Side-chain preferences of a minibinder against an Actinomycetes lyase family enzyme

A loop tryptophan was the most distinctive residue of the binding site on this target, a catechol 2,3-dioxygenase-like lactoylglutathione lyase family enzyme from Actinomycetes. All structures and changes in binding described here were computed predictions, and none was checked by measurement.

The target sequence was: MNPQPRFTLAATTLDAPDAHELAQFYQGLLGWPMRKVEPGWVEIAPPDGSPGLSFQTEPLFARPRWPSTRSEQQMMMHLDIEVNDLSSAVEHALALGATVADFQPQDDVRVLFDPAGHPFCLFVRTGPSA

The starting design, a helical minibinder of 91 residues, was: SRRERVERLMREIREALAAGDAQRAADLLVQIFRASPMPPSLTLQIAQTYERYQLDKAEGLSPAEDLADFAEVLRQFEAIFAEAERRERRQ

The predicted pose of the binder on its target:
Amino acid sequence: MNPQPRFTLAATTLDAPDAHELAQFYQGLLGWPMRKVEPGWVEIAPPDGSPGLSFQTEPLFARPRWPSTRSEQQMMMHLDIEVNDLSSAVEHALALGATVADFQPQDDVRVLFDPAGHPFCLFVRTGPSA
Amino acid sequence: SRRERVERLMREIREALAAGDAQRAADLLVQIFRASPMPPSLTLQIAQTYERYQLDKAEGLSPAEDLADFAEVLRQFEAIFAEAERRERRQ
Repeated sequence: MNPQPRFTLAATTLDAPDAHELAQFYQGLLGWPMRKVEPGWVEIAPPDGSPGLSFQTEPLFARPRWPSTRSEQQMMMHLDIEVNDLSSAVEHALALGATVADFQPQDDVRVLFDPAGHPFCLFVRTGPSA
Repeated sequence: SRRERVERLMREIREALAAGDAQRAADLLVQIFRASPMPPSLTLQIAQTYERYQLDKAEGLSPAEDLADFAEVLRQFEAIFAEAERRERRQ
């Protein structure tokens, strides 16, 4: 039997109305350099070679609705981004063009929207007992 | 203790759900998440579920589906809390 195939996650891809503009947001947020810049496609990744984010221009992009009604498309995927200081990270995200969701149920997580409207979470790890 | 407070809140949420009291269930869910913080994915889920309940209420819709959603959030909360308690006993 052949050995099991090798799988490597190259990136998570986000659609946007403008891939370059959304990539600039995440580049500013994460501090990751751009690896590839093409019309309608941008890649950013950590310098250490771990998987990054890719951004694709979708001409039919519609800003996601979240919270959605029960008859609308539900959120399927979101980013969870660990940070070292939540209030500083939120301020940084806001300065780059993120917005915050109205309802925030706990102190060590914040739900935000990127400039294209994707919901994502910033969080701090509170330790093993959390 | 924190464990006792969380367990009391779990019982109160179950009672509110059984009574069909969606507003009380929503308020208690906020309290329990503050008492025992959860992973971001469950945090996002309760935030979405809470806001959807507020939209449904503003439109005068029955809370039956909201109550079901709150019950599912509680089940997930309980599973995570129980696993965390088991890990602490093994240490």

That tryptophan, target W66, joined M75, H78 and the strand residues V111 and C121 in a pocket around binder L44, on helix 3. The same helix set P40 against the target's strands and ran alongside the target loop from F103 to Q106, which binder helix 2 also reached. Binder D56, E65, D66 and D69 formed salt bridges with target R70. Each mutant was made from the current lead and compared with it, beginning with the starting design.

R34W, in binder helix 2, was expected to leave affinity about the same. The arginine had formed a hydrogen bond with the backbone of target Q104 and a salt bridge with D107. Tryptophan instead bonded to the backbone of target P105 and lay against P105, Q106 and D107, while binder P37 reached target D108. The new packing may have offset the lost charge pair. The mutation was not kept.

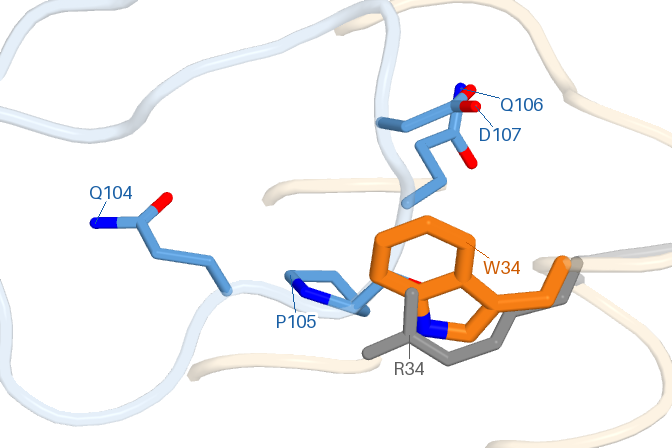
R34W is shown near target Q104, P105, Q106 and D107, with the old side chain gray, the new one orange and the target residues blue. Dashes in these pictures mark polar contacts in a single prediction; the text counts only contacts that most of the models share.

F33R, also in helix 2, made the design less likely to bind, by the model, and was dropped. The phenylalanine had only grazed target P105 and Q106, and the mutant could not be placed on the target with confidence. So marginal a contact did not explain the loss, although a charge replacing a hydrophobic ring might have disturbed the binder's own packing.

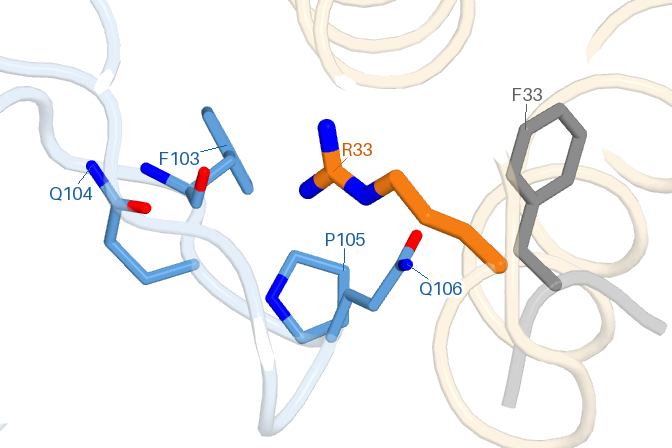
F33R is shown beside target F103, Q104, P105 and Q106.

With E88D in helix 4, predicted affinity hardly moved, and the current lead stayed. Neither acid made a lasting contact with the target. Binder R34 lost its links to target Q104 and D107, which suggested that those polar contacts contributed little.

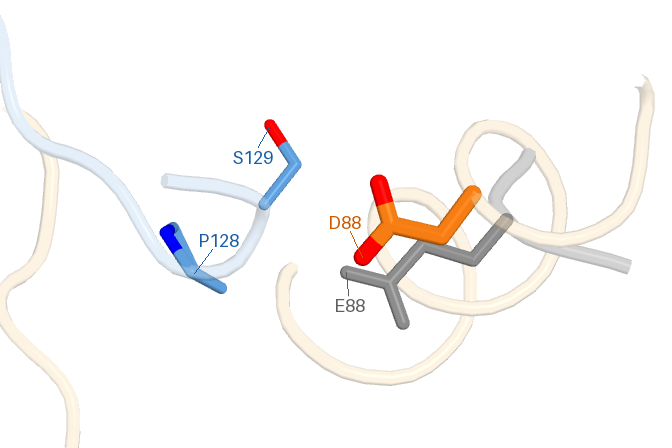
E88D is shown with target P128 and S129.

The helix 3 mutant Q48E was about as likely to bind as the current lead, by the model, and was set aside. Glutamate preserved the glutamine's hydrogen bond and packing with target W66, as a similarly shaped acceptor could, and also touched P67. Binder R34 again let go of target Q104 and D107, and binder R52 lost its hydrogen bond to target Q74.

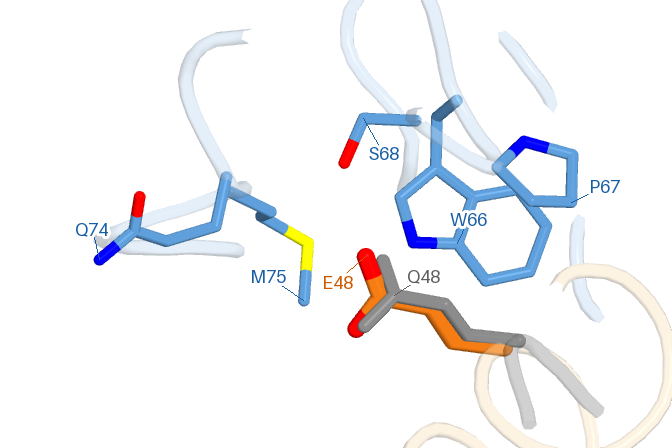
Q48E is shown among target W66, P67, S68, Q74 and M75.

Pairing M38Q, in the loop before helix 3, with D66S in helix 4 brought no appreciable change in expected affinity. Binder position 38 bonded to target Q106 through its backbone, which glutamine did equally well. Serine replaced the salt bridge to target R70 with a hydrogen bond, and binder A47 gained contact with target W66. Both positions thus held on to their partners, but neither mutation was carried forward.

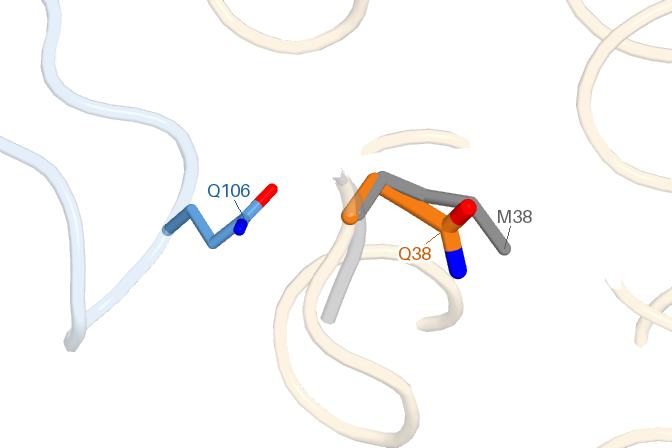
M38Q is shown next to target Q106.

R2K, in helix 1, was predicted to be neutral for binding and was not retained. The arginine had only brushed target S129, and lysine kept the charge without any steady contact, as suited a peripheral position. Elsewhere, binder P37 met target D108 and binder R34 lost its bond to the target Q104 backbone.

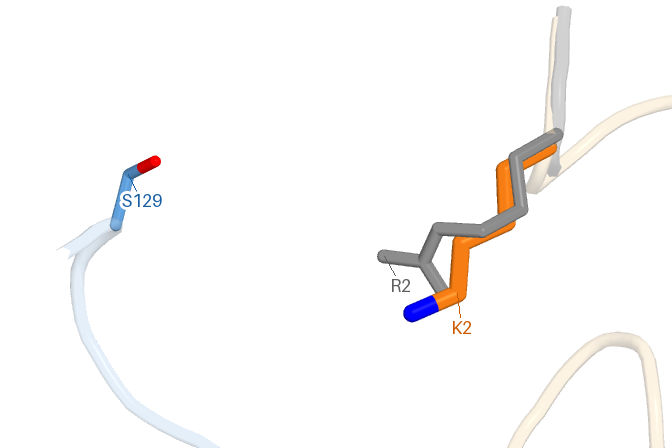
R2K is shown with target S129.

The double mutant with M38D in the loop and E51F in helix 3 was no more likely to bind, by the model, and no less. Aspartate lost the backbone bond to target Q106 and only skimmed Q106 and D108. Phenylalanine kept the glutamate's contact with target P67 but not with F103. Binder T43 stopped packing against target Q106, while binder A47 reached target W66 and binder Q48 gained hydrogen bonds to target S68. Gains and losses may have cancelled, and the current lead stood.

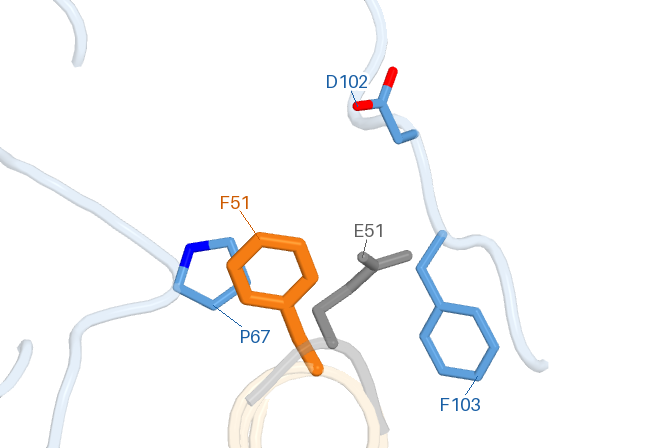
E51F is shown near target P67, D102 and F103.

Expected affinity was essentially unchanged by R34H, which was not adopted. Histidine exchanged the arginine's links to target Q104 and D107 for packing against P105 and a hydrogen bond to its backbone. Together with the tryptophan mutant, this suggested that the position did not need a positive charge.

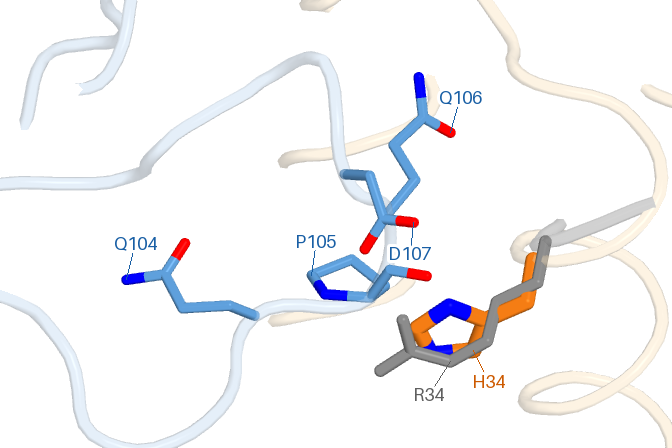
R34H is shown alongside target Q104, P105, Q106 and D107.

V30I, in helix 2, made little difference to the modelled likelihood of binding, so valine remained. Both side chains rested on target F103, and the extra carbon found no new partner. The contacts of binder R34 with target Q104 and D107 again disappeared without evident cost.

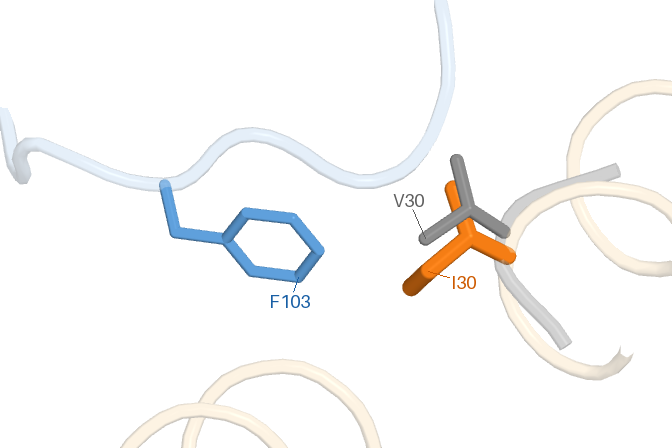
V30I is shown beside target F103.

A47S, in helix 3, was expected neither to enhance nor to reduce affinity, and was left out. Alanine had touched target F103 and P105, whereas serine touched W66 and F103. Binder P37 gained target D108, and binder R34 lost its bond to target Q104. Serine was probably small enough to fit much as alanine had.

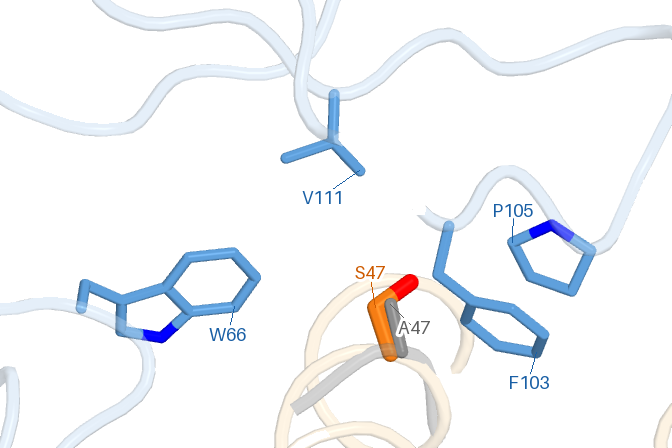
A47S is shown among target W66, F103, P105 and V111.

I46Y, in helix 3, was expected to enhance affinity greatly, and this mutant became the current lead. Isoleucine had reached only target P105, but tyrosine lay against both P105 and F103. An aromatic ring offers a broad face to proline and phenylalanine, a plausible source of the gain. Its neighbours also shifted: binder A47 left target F103, binder Q48 moved its hydrogen bond from target W66 to the S68 backbone, and binder E51 took up packing and hydrogen bonding with W66.

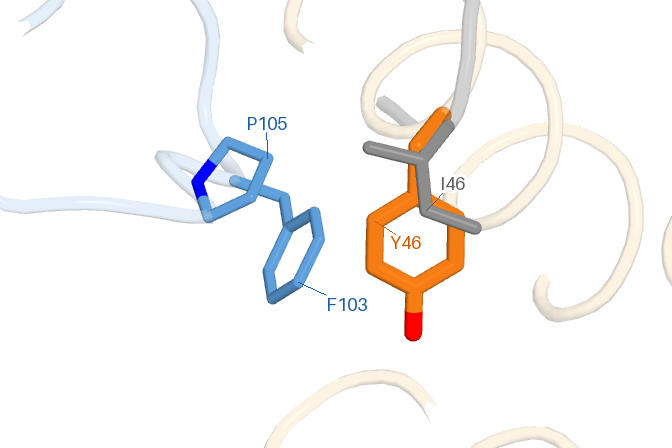
I46Y is shown with target F103 and P105.

By the model, the helix 3 mutant L44M was far less likely to bind, and it was rejected. Methionine kept the leucine's contacts with target W66, M75, H78 and V111 but traded C121 for P119. Binder P40, T43 and Q48 lost packing with target C121, V109 and P67, respectively, although binder A47 regained target F103 and Q48 its bond to W66. The longer, flexible chain appeared to seat the helix less well than branched leucine.

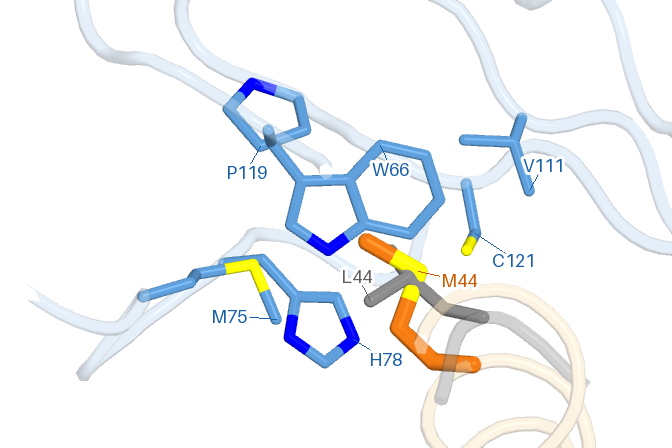
L44M is shown amid target W66, M75, H78, V111, P119 and C121.

The charge reversal R52E, further along helix 3, was expected to reduce affinity sharply and was discarded. In the current lead, the arginine lay against target P67 and R70 and bonded to both the backbone and side chain of S68, despite the nearby positive charge of R70. The mutant gave no reliable bound arrangement. Glutamate could not donate those hydrogen bonds, and it may also have been repelled by the binder acids already gathered around target R70.

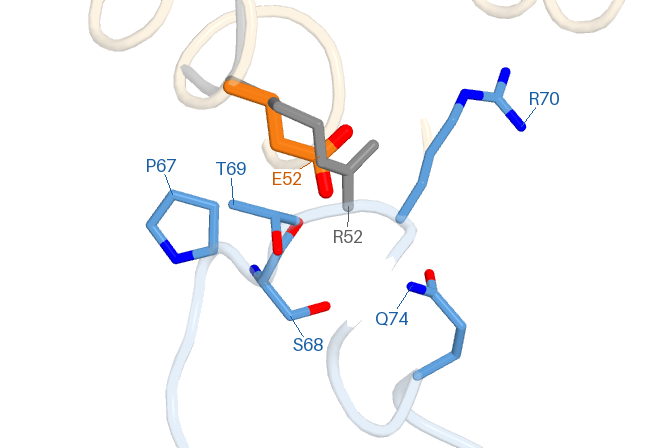
R52E is shown near target P67, S68, T69, R70 and Q74.

L44F lowered the modelled likelihood of binding, so leucine stayed. Phenylalanine touched every target residue that leucine had, plus P119. However, binder P40 lost target C121, and binder Q48 gave up target P67 and the S68 backbone while recovering its bond to W66. Binder A47 returned to target F103. The resemblance to the methionine mutant suggested that a side chain reaching as far as P119 displaced its neighbours.

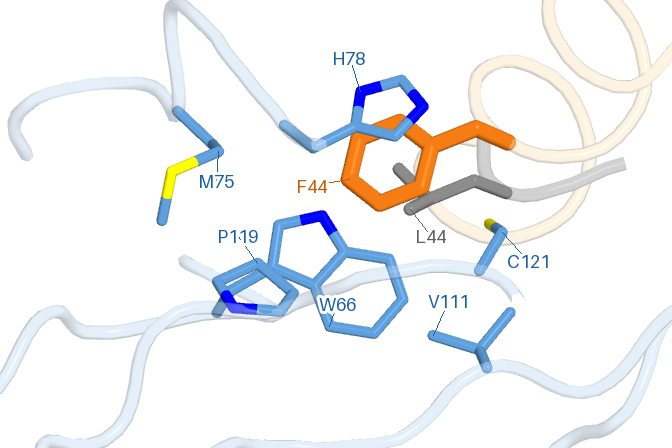
L44F is shown with target W66, M75, H78, V111, P119 and C121.

T43V, in helix 3, made the design more likely to bind, by the model, and joined I46Y in the current lead. Valine kept the threonine's packing against target P105, Q106 and V109 while giving up its hydrogen bond to Q106, and binder P37 gained contact with Q106. A methyl in place of a hydroxyl probably suited the nonpolar proline and valine better, since a hydrogen bond does not always repay the cost of removing a hydroxyl from water.

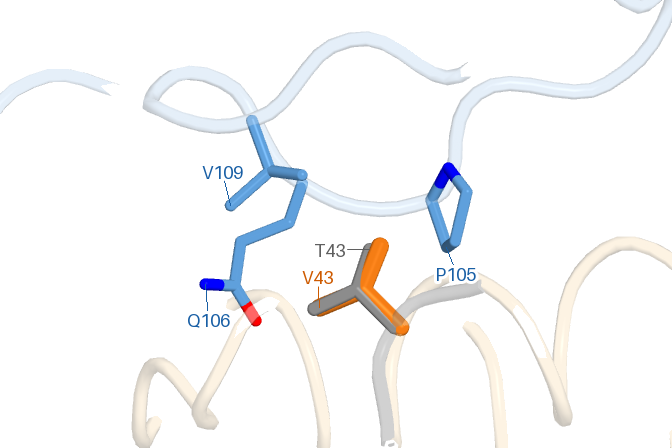
T43V is shown beside target P105, Q106 and V109.

A47L was expected to reduce affinity and was not taken forward. Alanine touched only target P105 in the current lead, while leucine also reached W66, F103 and V111. Binder E51, a helical turn away, lost its hydrogen bonds to the backbone of target D102 and F103, though it also escaped the like charge of D102. Since serine had been tolerated in the starting design, crowding by the larger side chain seemed the likely cause.

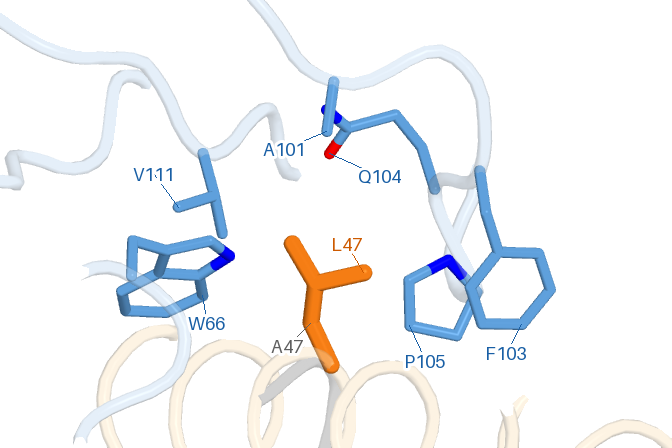
A47L is shown among target W66, F103, P105 and V111.

Together, R34F in helix 2 and D66F in helix 4 left the design much less likely to bind, by the model, and neither was kept. Binder F34 rested on target P105, which the arginine had only grazed in the current lead. Binder F66 lost the aspartate's salt bridge to target R70 and found no stable replacement. Binder R52 also drew away from R70, and binder P37 from target Q106. The earlier tolerance of rings at position 34 hinted at trouble around R70, but neither mutation was tested alone.

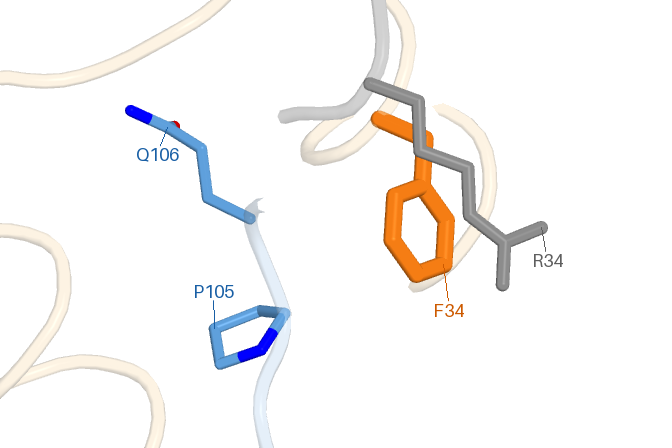
R34F is shown next to target P105 and Q106.

A large reduction in affinity was expected from L44V, and the current lead was unchanged. Valine still touched target W66, M75, H78 and C121 but no longer reached V111, and binder E51 lost its packing against W66. The shorter side chain probably underfilled a pocket that had also disfavored longer and bulkier replacements.

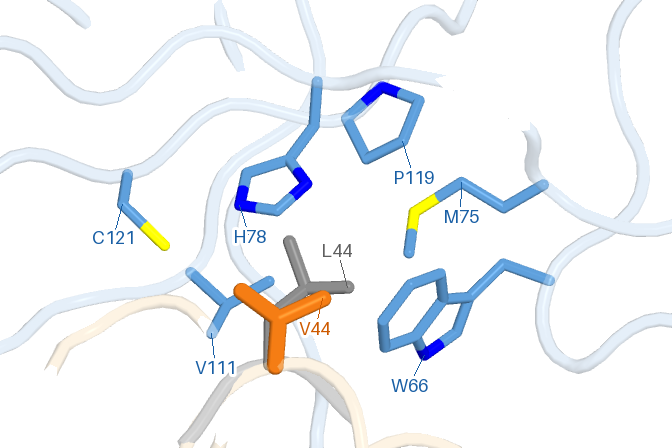
L44V is shown amid target W66, M75, H78, V111, P119 and C121.

V30T and I32A, both in helix 2, were together expected to enhance affinity and entered the current lead. Threonine sat against target F103 as valine had, and neither isoleucine nor alanine at binder position 32 made a persistent target contact. The contacts did not explain the gain, and it could not be assigned to either mutation.

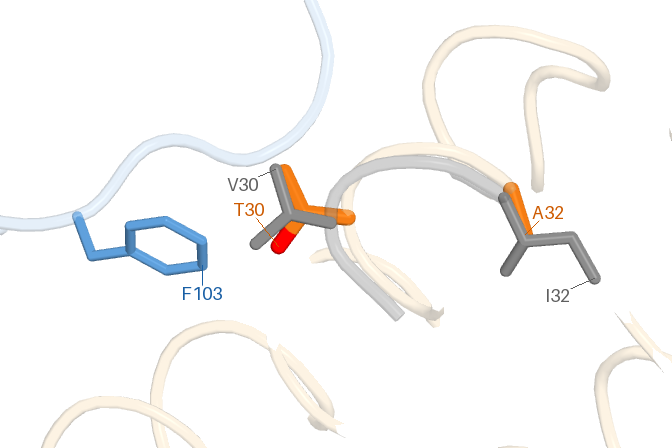
V30T and I32A are shown with target F103.

The best design overall carried V30T, I32A, T43V and I46Y. By the model, it was far more likely to bind than the starting design, and its interface was predicted with confidence.

Its sequence was: SRRERVERLMREIREALAAGDAQRAADLLTQAFRASPMPPSLVLQYAQTYERYQLDKAEGLSPAEDLADFAEVLRQFEAIFAEAERRERRQ

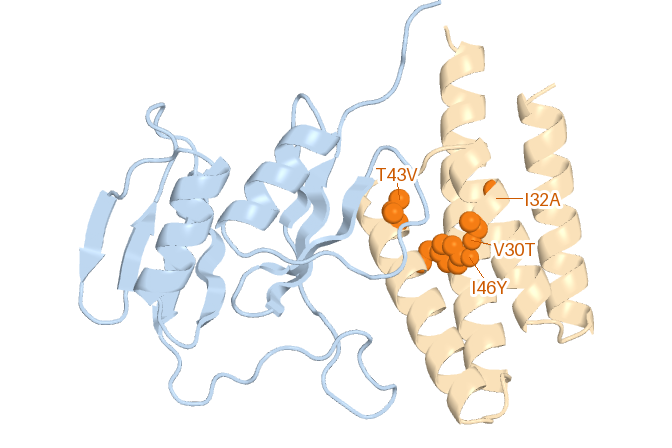
The whole final complex is shown with the target pale blue, the binder pale orange and the side chains that differ from the start as orange spheres.

The predictions favored an interface carried by binder helix 3, with P40 against target D80, V109, C121 and F123, and leucine at position 44 in the pocket beside target W66. Along the target loop containing F103 and P105, they favored tyrosine at binder position 46, nonpolar valine over threonine at 43, and a small residue at 47, with Y50 also covering F103. In helix 2, T30 and A32 were favored as a pair, while position 34 accepted quite different side chains in the starting design.

On the polar side, the preferred binder used Q48 and R52 to hydrogen bond with target S68, and E51 to bond with target W66 and the backbone of D102 and F103. Binder D56, E65, D66 and D69 surrounded target R70 with negative charge. The predictions argued against methionine, phenylalanine or valine at binder position 44, a bulky leucine at 47, glutamate at 52, arginine in place of F33, and the combination of R34F with D66F. Added bulk was favored at position 46, where a ring could span target F103 and P105, but at positions 44 and 47 fit appeared to matter more than touching additional residues.